# Designing an antibody Fv against the bovine NLRP9 pyrin domain

This site mixes aromatic side chains with charges of both signs, so a binder has to cover hydrophobic surface without stranding charged groups away from water or a partner. It lies on the largely helical pyrin domain of NACHT, LRR and PYD domains-containing protein 9 (NLRP9) from Bos taurus.

Target sequence: MAESFFSDFGLLWYLEELKKEEFWKFKELLKQEPLKLKLKPIPWTELKKASRENVSKLLSKHYPGKLAWDVTLNLFLQISRDDLWRKARNEIRQ

Starting Fv: VH: QVQLQQSGPRLVRPSQTLSLTCAISGDSVSNSNVYWSWIRQSPSRGLEWLGRTNYFYRWYNDYAVSVKSRITVNPDTSRNQFTLQLNSVTPEDTALYYCARDKSNIVRGITRFDYWGQGTLVTVSS VL: QSALTQPASVSGSPGQSITISCTGTSSDVGRGNFVSWYQQHPDKAPKVLLYEVSKRPSGVSSRFSGSKSGNTASLTISGLQAEDQADYHCSSSASPKTIVFGGGTKLTVL

Computed backbone of the complex, before any changes:
């Protein structure tokens, strides 16, 4: 699958739509939720003080291509941002 | 088939608000698969993207950093149109303003402007 | 002070091929397949020619082609025709919420 299919700009756009509290919870859930997908979690030491831009880059680095979106979409559901889940899923399917 | 028809004043005084309207036929301003953008053109700066709106269960807006403190893009579903509001204008805001349908995909980071309005030349002068 | 650099003008004769460049940075043109190209005739709105570097919308002649190498995208017009005389603009995503354009290139067909 071509890497140019997805852009880390997209991840950052969506992370910028989270409120401060939602973004913190998103980072907290990154400790464990990748394990449910049999993926190695990003170390908390890298995430704890990471900005939204840093997190988007970490997601792309650790979870190439569509995998970063699979993780991100699952987290949107966990933080009750179903609106972002639906919007991103619609664009992935396009 | 899709047509964008612009309207609004052609002369605006410095410090006032520039307001333009883009009426849509052949599509809906609330079409969730497209965005609706404003773009302007001047001899000194060429084409310059200003901002956009998109409906997907709610309204989303993106604004260019250069105008973010002064710009609002407002959709109007009852009239099937969207407006540009640019506050506190200066002569540097003199330009030919276009509305455009924006086939952006945020996840993929791509865009294209496939239908454009006819353009409105706005002069900001005393 | 456009964000992307294009030559101010290019000329060619009917039947020739010409190329117009669009140079950005590793943060925009070089970051992904973000480049689109627009043709603009005098007193007309721009019309999209290419998107995602090289894809042509329905109805655009195969004489228009696009490519990218590093931070520079190129529009090539083969079999140049009189009606190709126009301004040509490139664009690219530059951040999640920012789209930038080149300064434009005036193509003259001699």
């Amino acid at each position: 699958m071509a890497e140019s299919f997805f852009s880390d700009f997209g991840l950052l756009w969506y992370l910028e739509e989270l409120k401060k509290e939602e973004f913190w919870k998103f980072k907290e859930l990154l400790k464990q939720e990748p394990l449910k997908l049999k993926l190695k979690p990003i170390p908390w030491t890298e995430l704890k003080k990471a900005s939204r831009e840093n997190v988007s880059k970490l997601l792309s680095k650790h979870y190439p291509g569509k995998l970063a979106w699979d993780v991100t979409l699952n987290l949107f559901l966990q933080i009750s941002r179903d609106d972002l889940w639906r919007k991103a899923r619609n664009e992935i399917r396009q | 088939q899709v047509q964008l028809q612009q309207s609004g004043p052609r002369l605006v005084r410095p410090s006032q608000t520039l307001s333009l309207t883009c009426a849509i036929s052949g599509d809906s301003v609330s079409n969730s698969n497209v965005y609706w953008s404003w773009i302007r053109q001047s001899p000194s700066r060429g084409l310059e993207w200003l901002g956009r709106t998109n409906y997907f269960y709610r309204w989303y807006n993106d604004y260019a950093v250069s105008v973010k403190s002064r710009i609002t893009v407002n959709p109007d579903t009852s009239r099937n149109q969207f407006t540009l509001q640019l506050n506190s204008v200066t002569p540097e805001d003199t330009a030919l303003y276009y509305c455009a349908r924006d086939k952006s995909n945020i996840v993929r980071g791509i865009t294209r402007f496939d239908y454009w309005g006819q353009g409105t030349l706005v002069t900001v002068s005393s | 002070q456009s964000a992307l650099t294009q030559p101010a003008s290019v000329s060619g004769s009917p039947g020739q091929s010409i190329t117009i460049s669009c140079t950005g940075t590793s943060s925009d043109v070089g970051r992904g397949n973000f480049v689109s190209w627009y043709q603009q005739h005098p007193d007309k709105a721009p019309k999209v020619l290419l998107y995602e570097v090289s894809k042509r919308p329905s109805g655009v002649s195969s004489r228009f082609s696009g490519s990218k190498s590093g931070n520079t995208a190129s529009l090539t017009i083969s079999g140049l025709q009189a009606e190709d005389q126009a301004d040509y603009h490139c664009s690219s995503s530059a951040s999640p919420k920012t789209i930038v354009f080149g300064g434009g290139t005036k193509l003259t067909v001699l």

Every structure here was predicted, and every binding outcome was computed from those models rather than measured. Binder residues carry HC (heavy chain) or LC (light chain), and unprefixed residues belong to the target. Numbering is sequential along each chain and follows no antibody scheme. The starting Fv was the first running best.

## 1. HC N105Q, HC I106Y

This CDR-H3 pair vs. the running best: predicted far weaker, and dropped. HC N105 had hydrogen-bonded to Q94 and the E91 backbone, whereas glutamine only grazed them. HC I106 had lain against W13, Y14 and E91, and tyrosine kept only W13. Either larger side chain could have unsettled the loop.

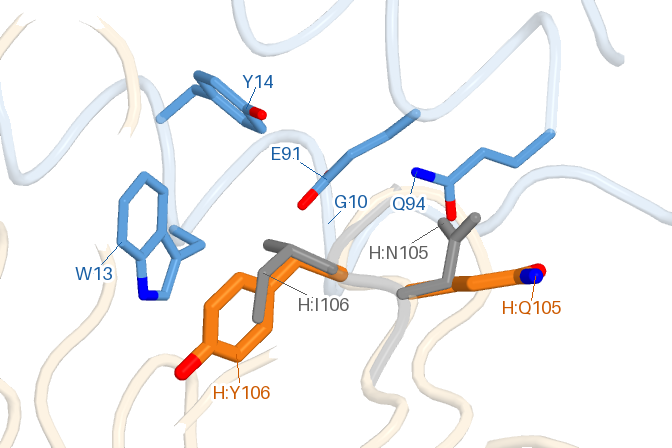
HC I106Y and HC N105Q near W13, Y14, E91 and Q94, with old side chains gray, new ones orange and target residues blue. Here and below, any dashes link polar atoms that lie close in one sampled model; the text goes by what most predictions agree on, which may be fewer bonds.

## 2. HC F56E, HC R58Q, LC S95I

According to the prediction, this variant bound about as well as the running best, which stayed. In CDR-H2, HC E56 gave up contact with R86 but hydrogen-bonded to N90. HC Q58 lost both a salt bridge to D83 and a likely repulsion from R81, effects that may have cancelled.

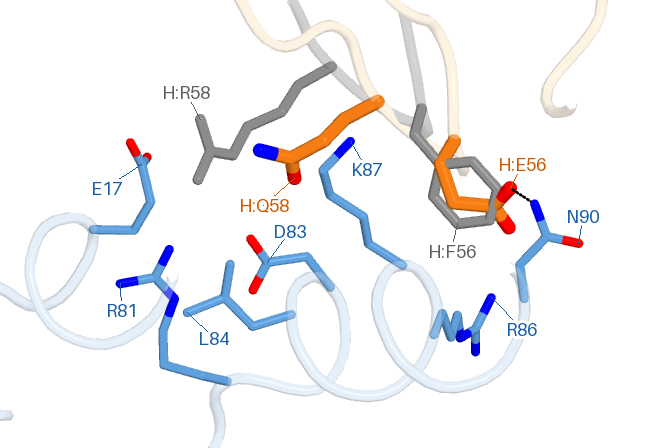
HC F56E and HC R58Q near R81, D83, R86 and N90.

## 3. HC F56N, HC R58W, HC R108I, LC R31L

With these mutations, the modelled complex seemed far more loosely bound, and none was kept. The Fv could not be placed reliably. The replaced arginines had bonded to D83, D8 and the backbone of I92 and Q94, so lost polar anchoring is one possible cause.

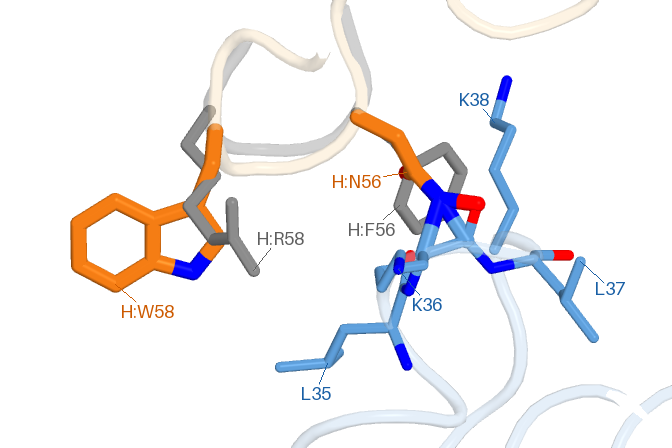
HC F56N and HC R58W near L35 to K38, with the old binder overlaid on the new pose.

## 4. HC Y60I, HC I106Y, HC G109T, LC R31Y

The binder bearing these mutations was predicted to engage the target far less tightly than the running best, and was discarded. Its position was too uncertain to interpret. HC Y60 and HC I106 had both covered W13, while LC R31 had paired with D8.

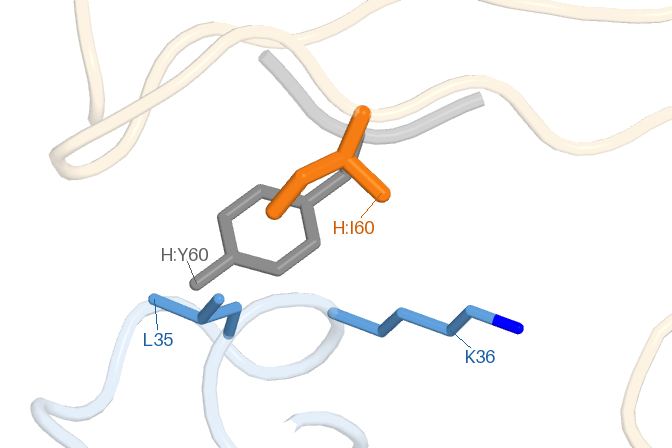
HC Y60I near L35 and K36, with the old binder overlaid on the new pose.

## 5. HC F56Y, HC Y57E, HC Y60D, HC S104T

This set was computed to be roughly binding-neutral and was not adopted. HC Y56 kept the phenylalanine's contacts, and HC E57 formed a salt bridge with R86. HC D60 lost the tyrosine's packing against W13 and K87 and put a negative charge near E17, perhaps offsetting that bridge.

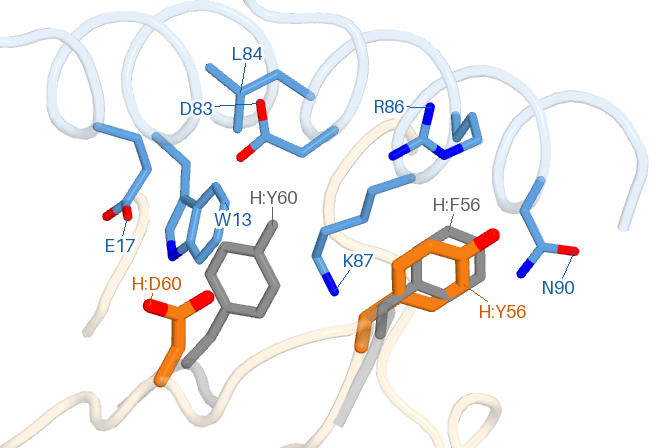
HC F56Y and HC Y60D near W13, E17, R86 and K87.

## 6. HC R58L, LC F34Y

This pair vs. the running best: predicted stronger, and carried forward. HC L58 only brushed R86, having shed the arginine's D83 salt bridge and its closeness to R81. In CDR-L1, LC Y34 lost packing against S7 and F9, while LC N33 gained a hydrogen bond to S7. Removing positive charge beside a basic helix may have helped, but the contacts did not clearly explain the gain.

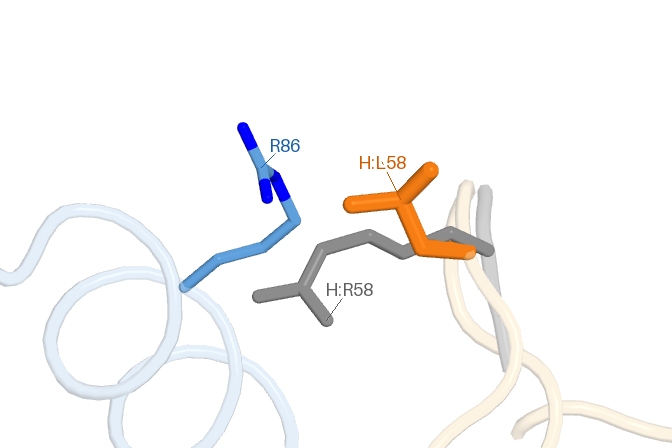
HC R58L near R86, with the old binder overlaid on the new pose.

## 7. HC F56E, LC R31E, LC S95V

According to the prediction, this variant bound far worse than the running best, and it was dropped. No dependable pose emerged. LC R31E reversed a charge that had paired with D8, and LC S95V removed a hydroxyl bonded to E16, both plausibly poor matches for these acids.

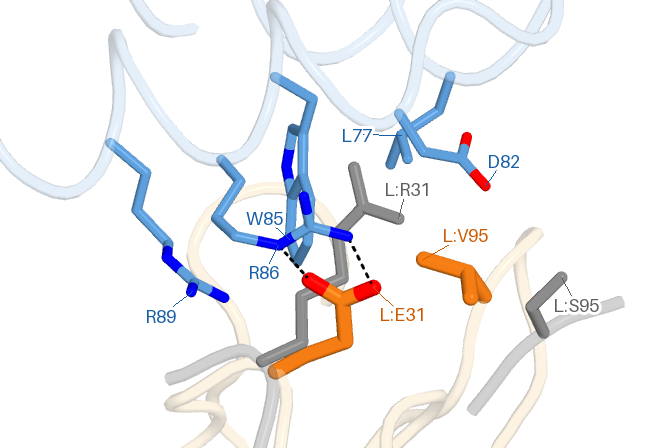
LC R31E and LC S95V near D82, W85 and R86, with the old binder overlaid on the new pose.

## 8. HC L58E, HC N105K, LC S95R, LC T98M

With this set, the modelled complex seemed far more loosely bound, so the running best stayed. HC N105 had hydrogen-bonded to the E91 backbone, and LC S95 to E16. Long charged replacements may not have fitted, although the pose was too uncertain to tell.

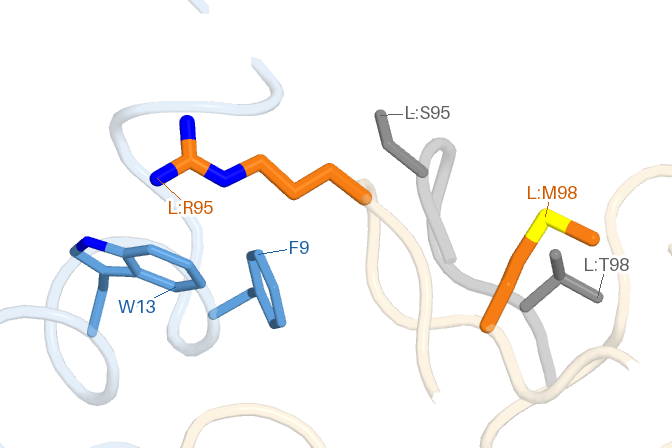
LC S95R and LC T98M near F9 and W13, with the old binder overlaid on the new pose.

## 9. HC Y57D, HC V107I, LC K97S

The binder bearing these mutations was predicted to engage the target more tightly, and became the running best. HC D57 traded packing against R86 for a salt bridge with R89. HC I107 stayed in the pocket formed by F6, W69, A88, E91 and I92, and also reached Y14. In CDR-L3, LC S97 gave up the lysine's salt bridge to E17. The whole pose shifted, and no single mutation could be credited.

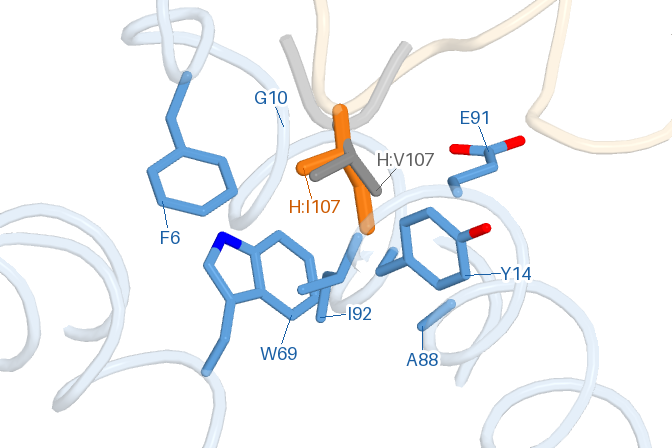
HC V107I among F6, Y14, W69, A88 and I92.

## 10. HC N54W, HC N105S, LC R31W, LC S95L

This set was a large predicted loss for binding and was discarded. The model found no convincing placement. The asparagines had hydrogen-bonded to N90, E91 and Q94, and LC R31 had paired with E16. Lost polar contacts or the bulk of the tryptophans could have been responsible.

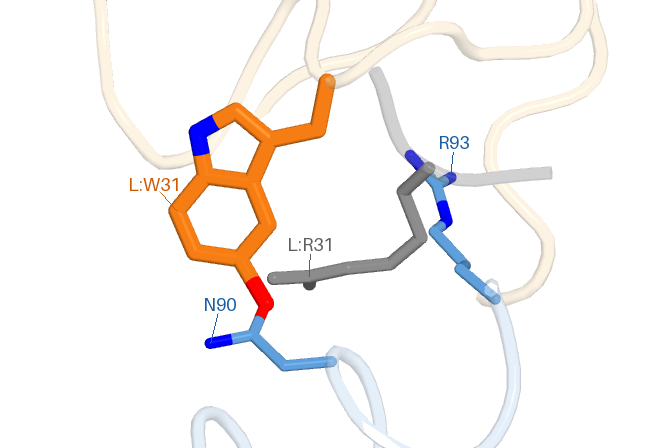
LC R31W near N90 and R93, with the old binder overlaid on the new pose.

## 11. HC I110T, LC P96L

This pair vs. the running best: predicted weaker, and dropped. LC L96 kept the proline's contacts with W13, Y14 and E17 and added K87, while HC D62 lost its salt bridge to K87. Neither HC I110 nor its replacement touched the target consistently, so any effect there was probably indirect, perhaps through the shape of CDR-H3.

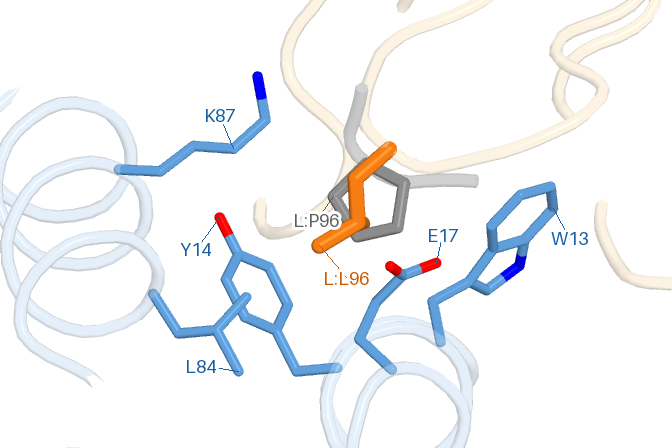
LC P96L near W13, Y14, E17 and K87.

## 12. HC I106R, LC R31S

According to the prediction, this variant bound far worse than the running best, and it was rejected. HC R106 gained a salt bridge to E91 but came close to positively charged K87. LC S31 hydrogen-bonded to D8 but lost the arginine's E16 salt bridge and its packing against F9, L12 and W13. Either cost may have outweighed the new bonds.

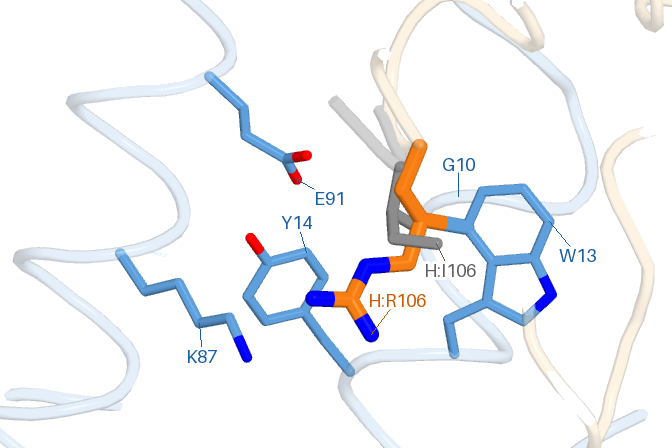
HC I106R near W13, K87 and E91.

## 13. HC N33T, HC Y60Q, HC R108H, LC D28V

With these mutations, the modelled complex seemed slightly more loosely bound, and none was kept. HC H108 held the backbone of F5 and E91 but, being shorter, apparently could not reach I92 and Q94. HC T33 lost a hydrogen bond to R93, while HC Q60 gained one to R86, possibly compensating in part.

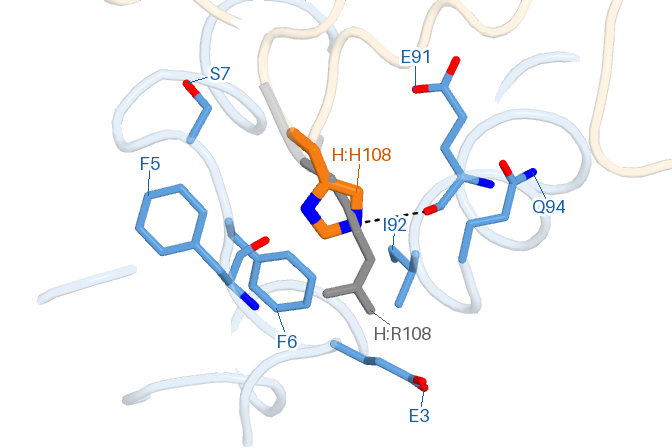
HC R108H near F5, F6, E91, I92 and Q94.

## 14. HC D57E, HC I107V

The binder bearing this pair was predicted to engage the target about as tightly as the running best, which stayed. HC E57 preserved the R89 salt bridge. HC V107 lost Y14 and A88 but retained the rest of the pocket and its backbone hydrogen bonds, suggesting that both conservative swaps were tolerated.

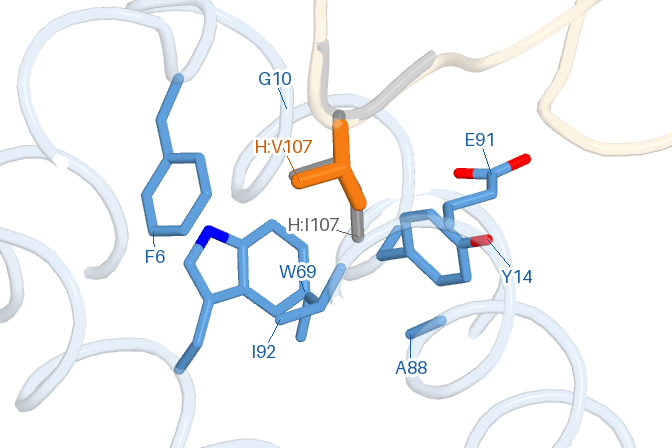
HC I107V among F6, Y14, W69, A88 and I92.

## 15. HC N33S, HC S104T, HC I107V, LC P96L

This set was a slight predicted gain for binding and became the running best. In CDR-H1, HC S33 hydrogen-bonded to Q94 instead of R93. HC T104 only skimmed E91, HC V107 lost just A88, and LC L96 exchanged W13 for K87. LC P96L had also appeared in variant 11, which fared worse, so the accompanying mutations evidently mattered.

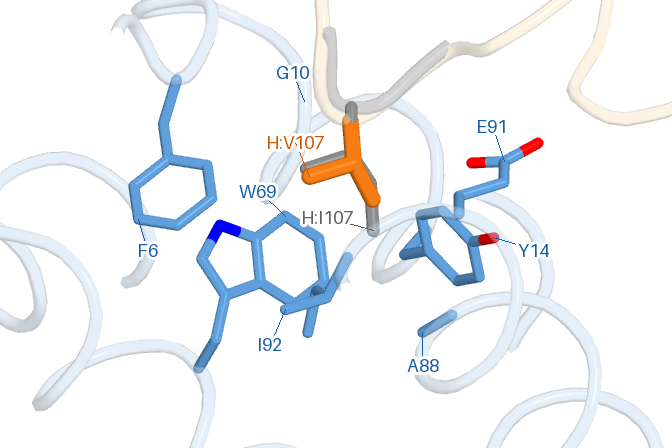
HC I107V among F6, Y14, W69 and I92.

## 16. HC V107K, LC S93L

This pair vs. the running best: predicted weaker, and dropped. HC K107 kept most pocket contacts and reached the backbone of E3 and F5, but lost Y14. LC L93 rested against W13 as the serine had. Placing a charge in largely hydrophobic surroundings may have cost more than the new hydrogen bonds returned.

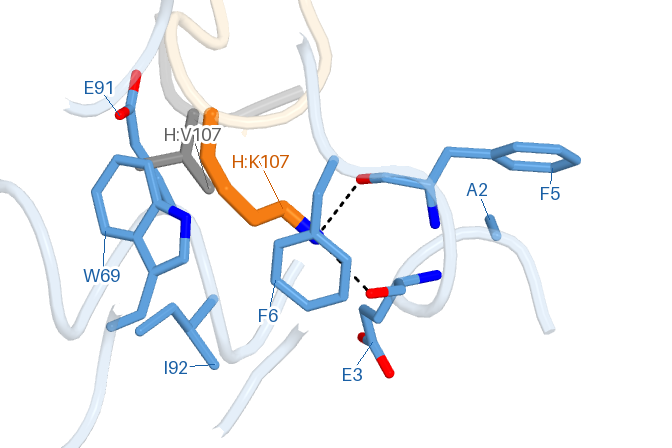
HC V107K near E3, F5, F6, W69 and I92.

## 17. HC S32Y, HC I106A, LC K55V, LC A94M

According to the prediction, this variant bound far worse than the running best, and it was discarded. HC A106 still touched W13 but no longer Y14, and HC Y32 lost a backbone hydrogen bond to N90. Both LC positions had little or no target contact. Thinner packing around Y14 is a plausible cause, though it was not isolated.

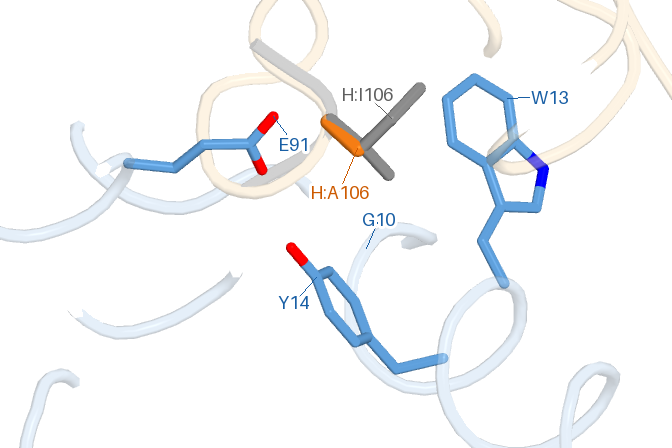
HC I106A near G10, W13, Y14 and E91.

## 18. HC Y35D, LC L96H

With this pair, the modelled complex seemed far more loosely bound, and neither was kept. HC Y35 had hydrogen-bonded to K87, whereas aspartate made no lasting contact, probably being too short despite its complementary charge. LC H96 hydrogen-bonded to E17 but gave up the leucine's packing against Y14, E17 and K87.

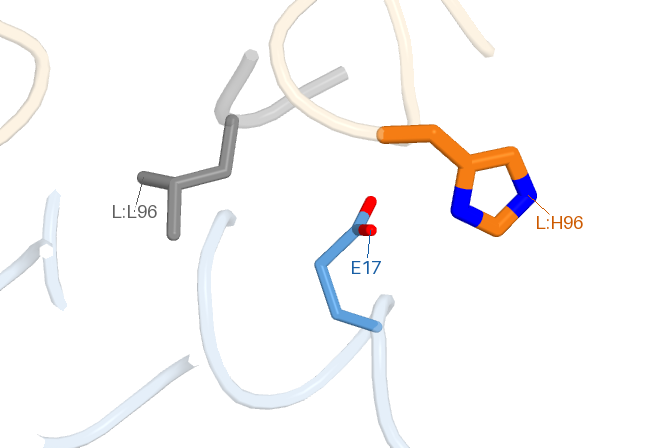
LC L96H near E17, with the old binder overlaid on the new pose.

## 19. HC V107I, LC R31K, LC G32V, LC L96P

The binder bearing these mutations was predicted to engage the target far less tightly than the running best, and was dropped. LC K31 touched only W13, where arginine had also covered L12 and E16. LC V32 made no stable contact and may have strained CDR-L1. HC I107 and LC P96 packed much as in an earlier running best, which points tentatively to the CDR-L1 mutations.

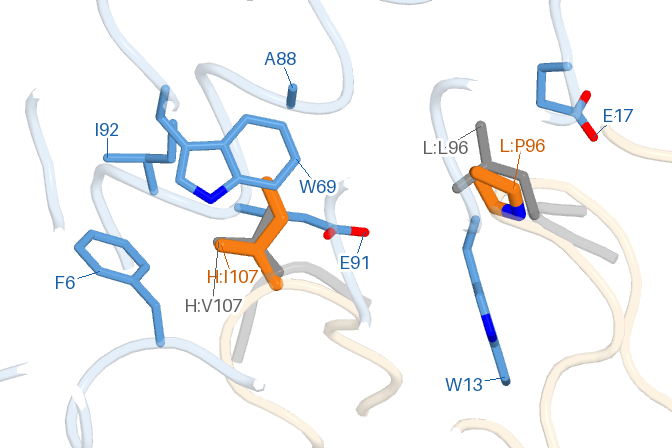
HC V107I and LC L96P near F6, W13, E17 and W69.

## The overall best design

Variant 15 was the overall best, with a confidently modelled interface and far better predicted binding than the start. It carried HC R58L and LC F34Y from variant 6, HC Y57D and LC K97S from variant 9, and its own HC N33S, HC S104T and LC P96L. HC position 107 had returned to valine.

Final Fv: VH: QVQLQQSGPRLVRPSQTLSLTCAISGDSVSNSSVYWSWIRQSPSRGLEWLGRTNYFDLWYNDYAVSVKSRITVNPDTSRNQFTLQLNSVTPEDTALYYCARDKTNIVRGITRFDYWGQGTLVTVSS VL: QSALTQPASVSGSPGQSITISCTGTSSDVGRGNYVSWYQQHPDKAPKVLLYEVSKRPSGVSSRFSGSKSGNTASLTISGLQAEDQADYHCSSSASLSTIVFGGGTKLTVL

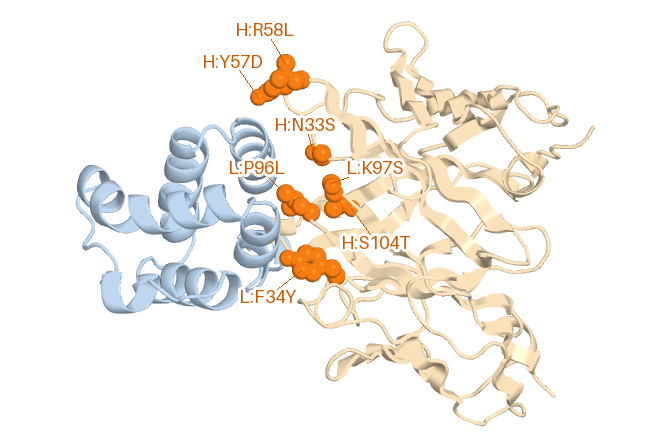
The final complex, with the target pale blue, the binder pale orange and side chains that differ from the start as orange spheres.

## What this target wants from a binder

Mutations always came in groups, so preferences at single positions are inferences. The predictions favored an interface centered on CDR-H3. There, HC N105 bonded to the E91 backbone, HC I106 covered W13 and Y14, and valine or isoleucine at HC 107 sat against F6, W69 and I92. The loop's backbone bonded to S7 and E91, and HC R108 reached the target's C-terminal backbone.

Around this core, the models favored arginine at LC 31, lying along L12, W13 and E16, and tyrosine at HC 35, reaching K87. Leucine or proline suited LC 96, depending on context. CDR-H2 was more tolerant, and the better designs faced the basic helix with an acid at HC 57 and leucine at HC 58.

The predictions disfavored variants that replaced HC N105 or LC R31, put tyrosine, arginine or alanine at HC 106, or put lysine at HC 107. Several gained a hydrogen bond or salt bridge and still fared worse, which argues against trading away central hydrophobic packing for a polar contact.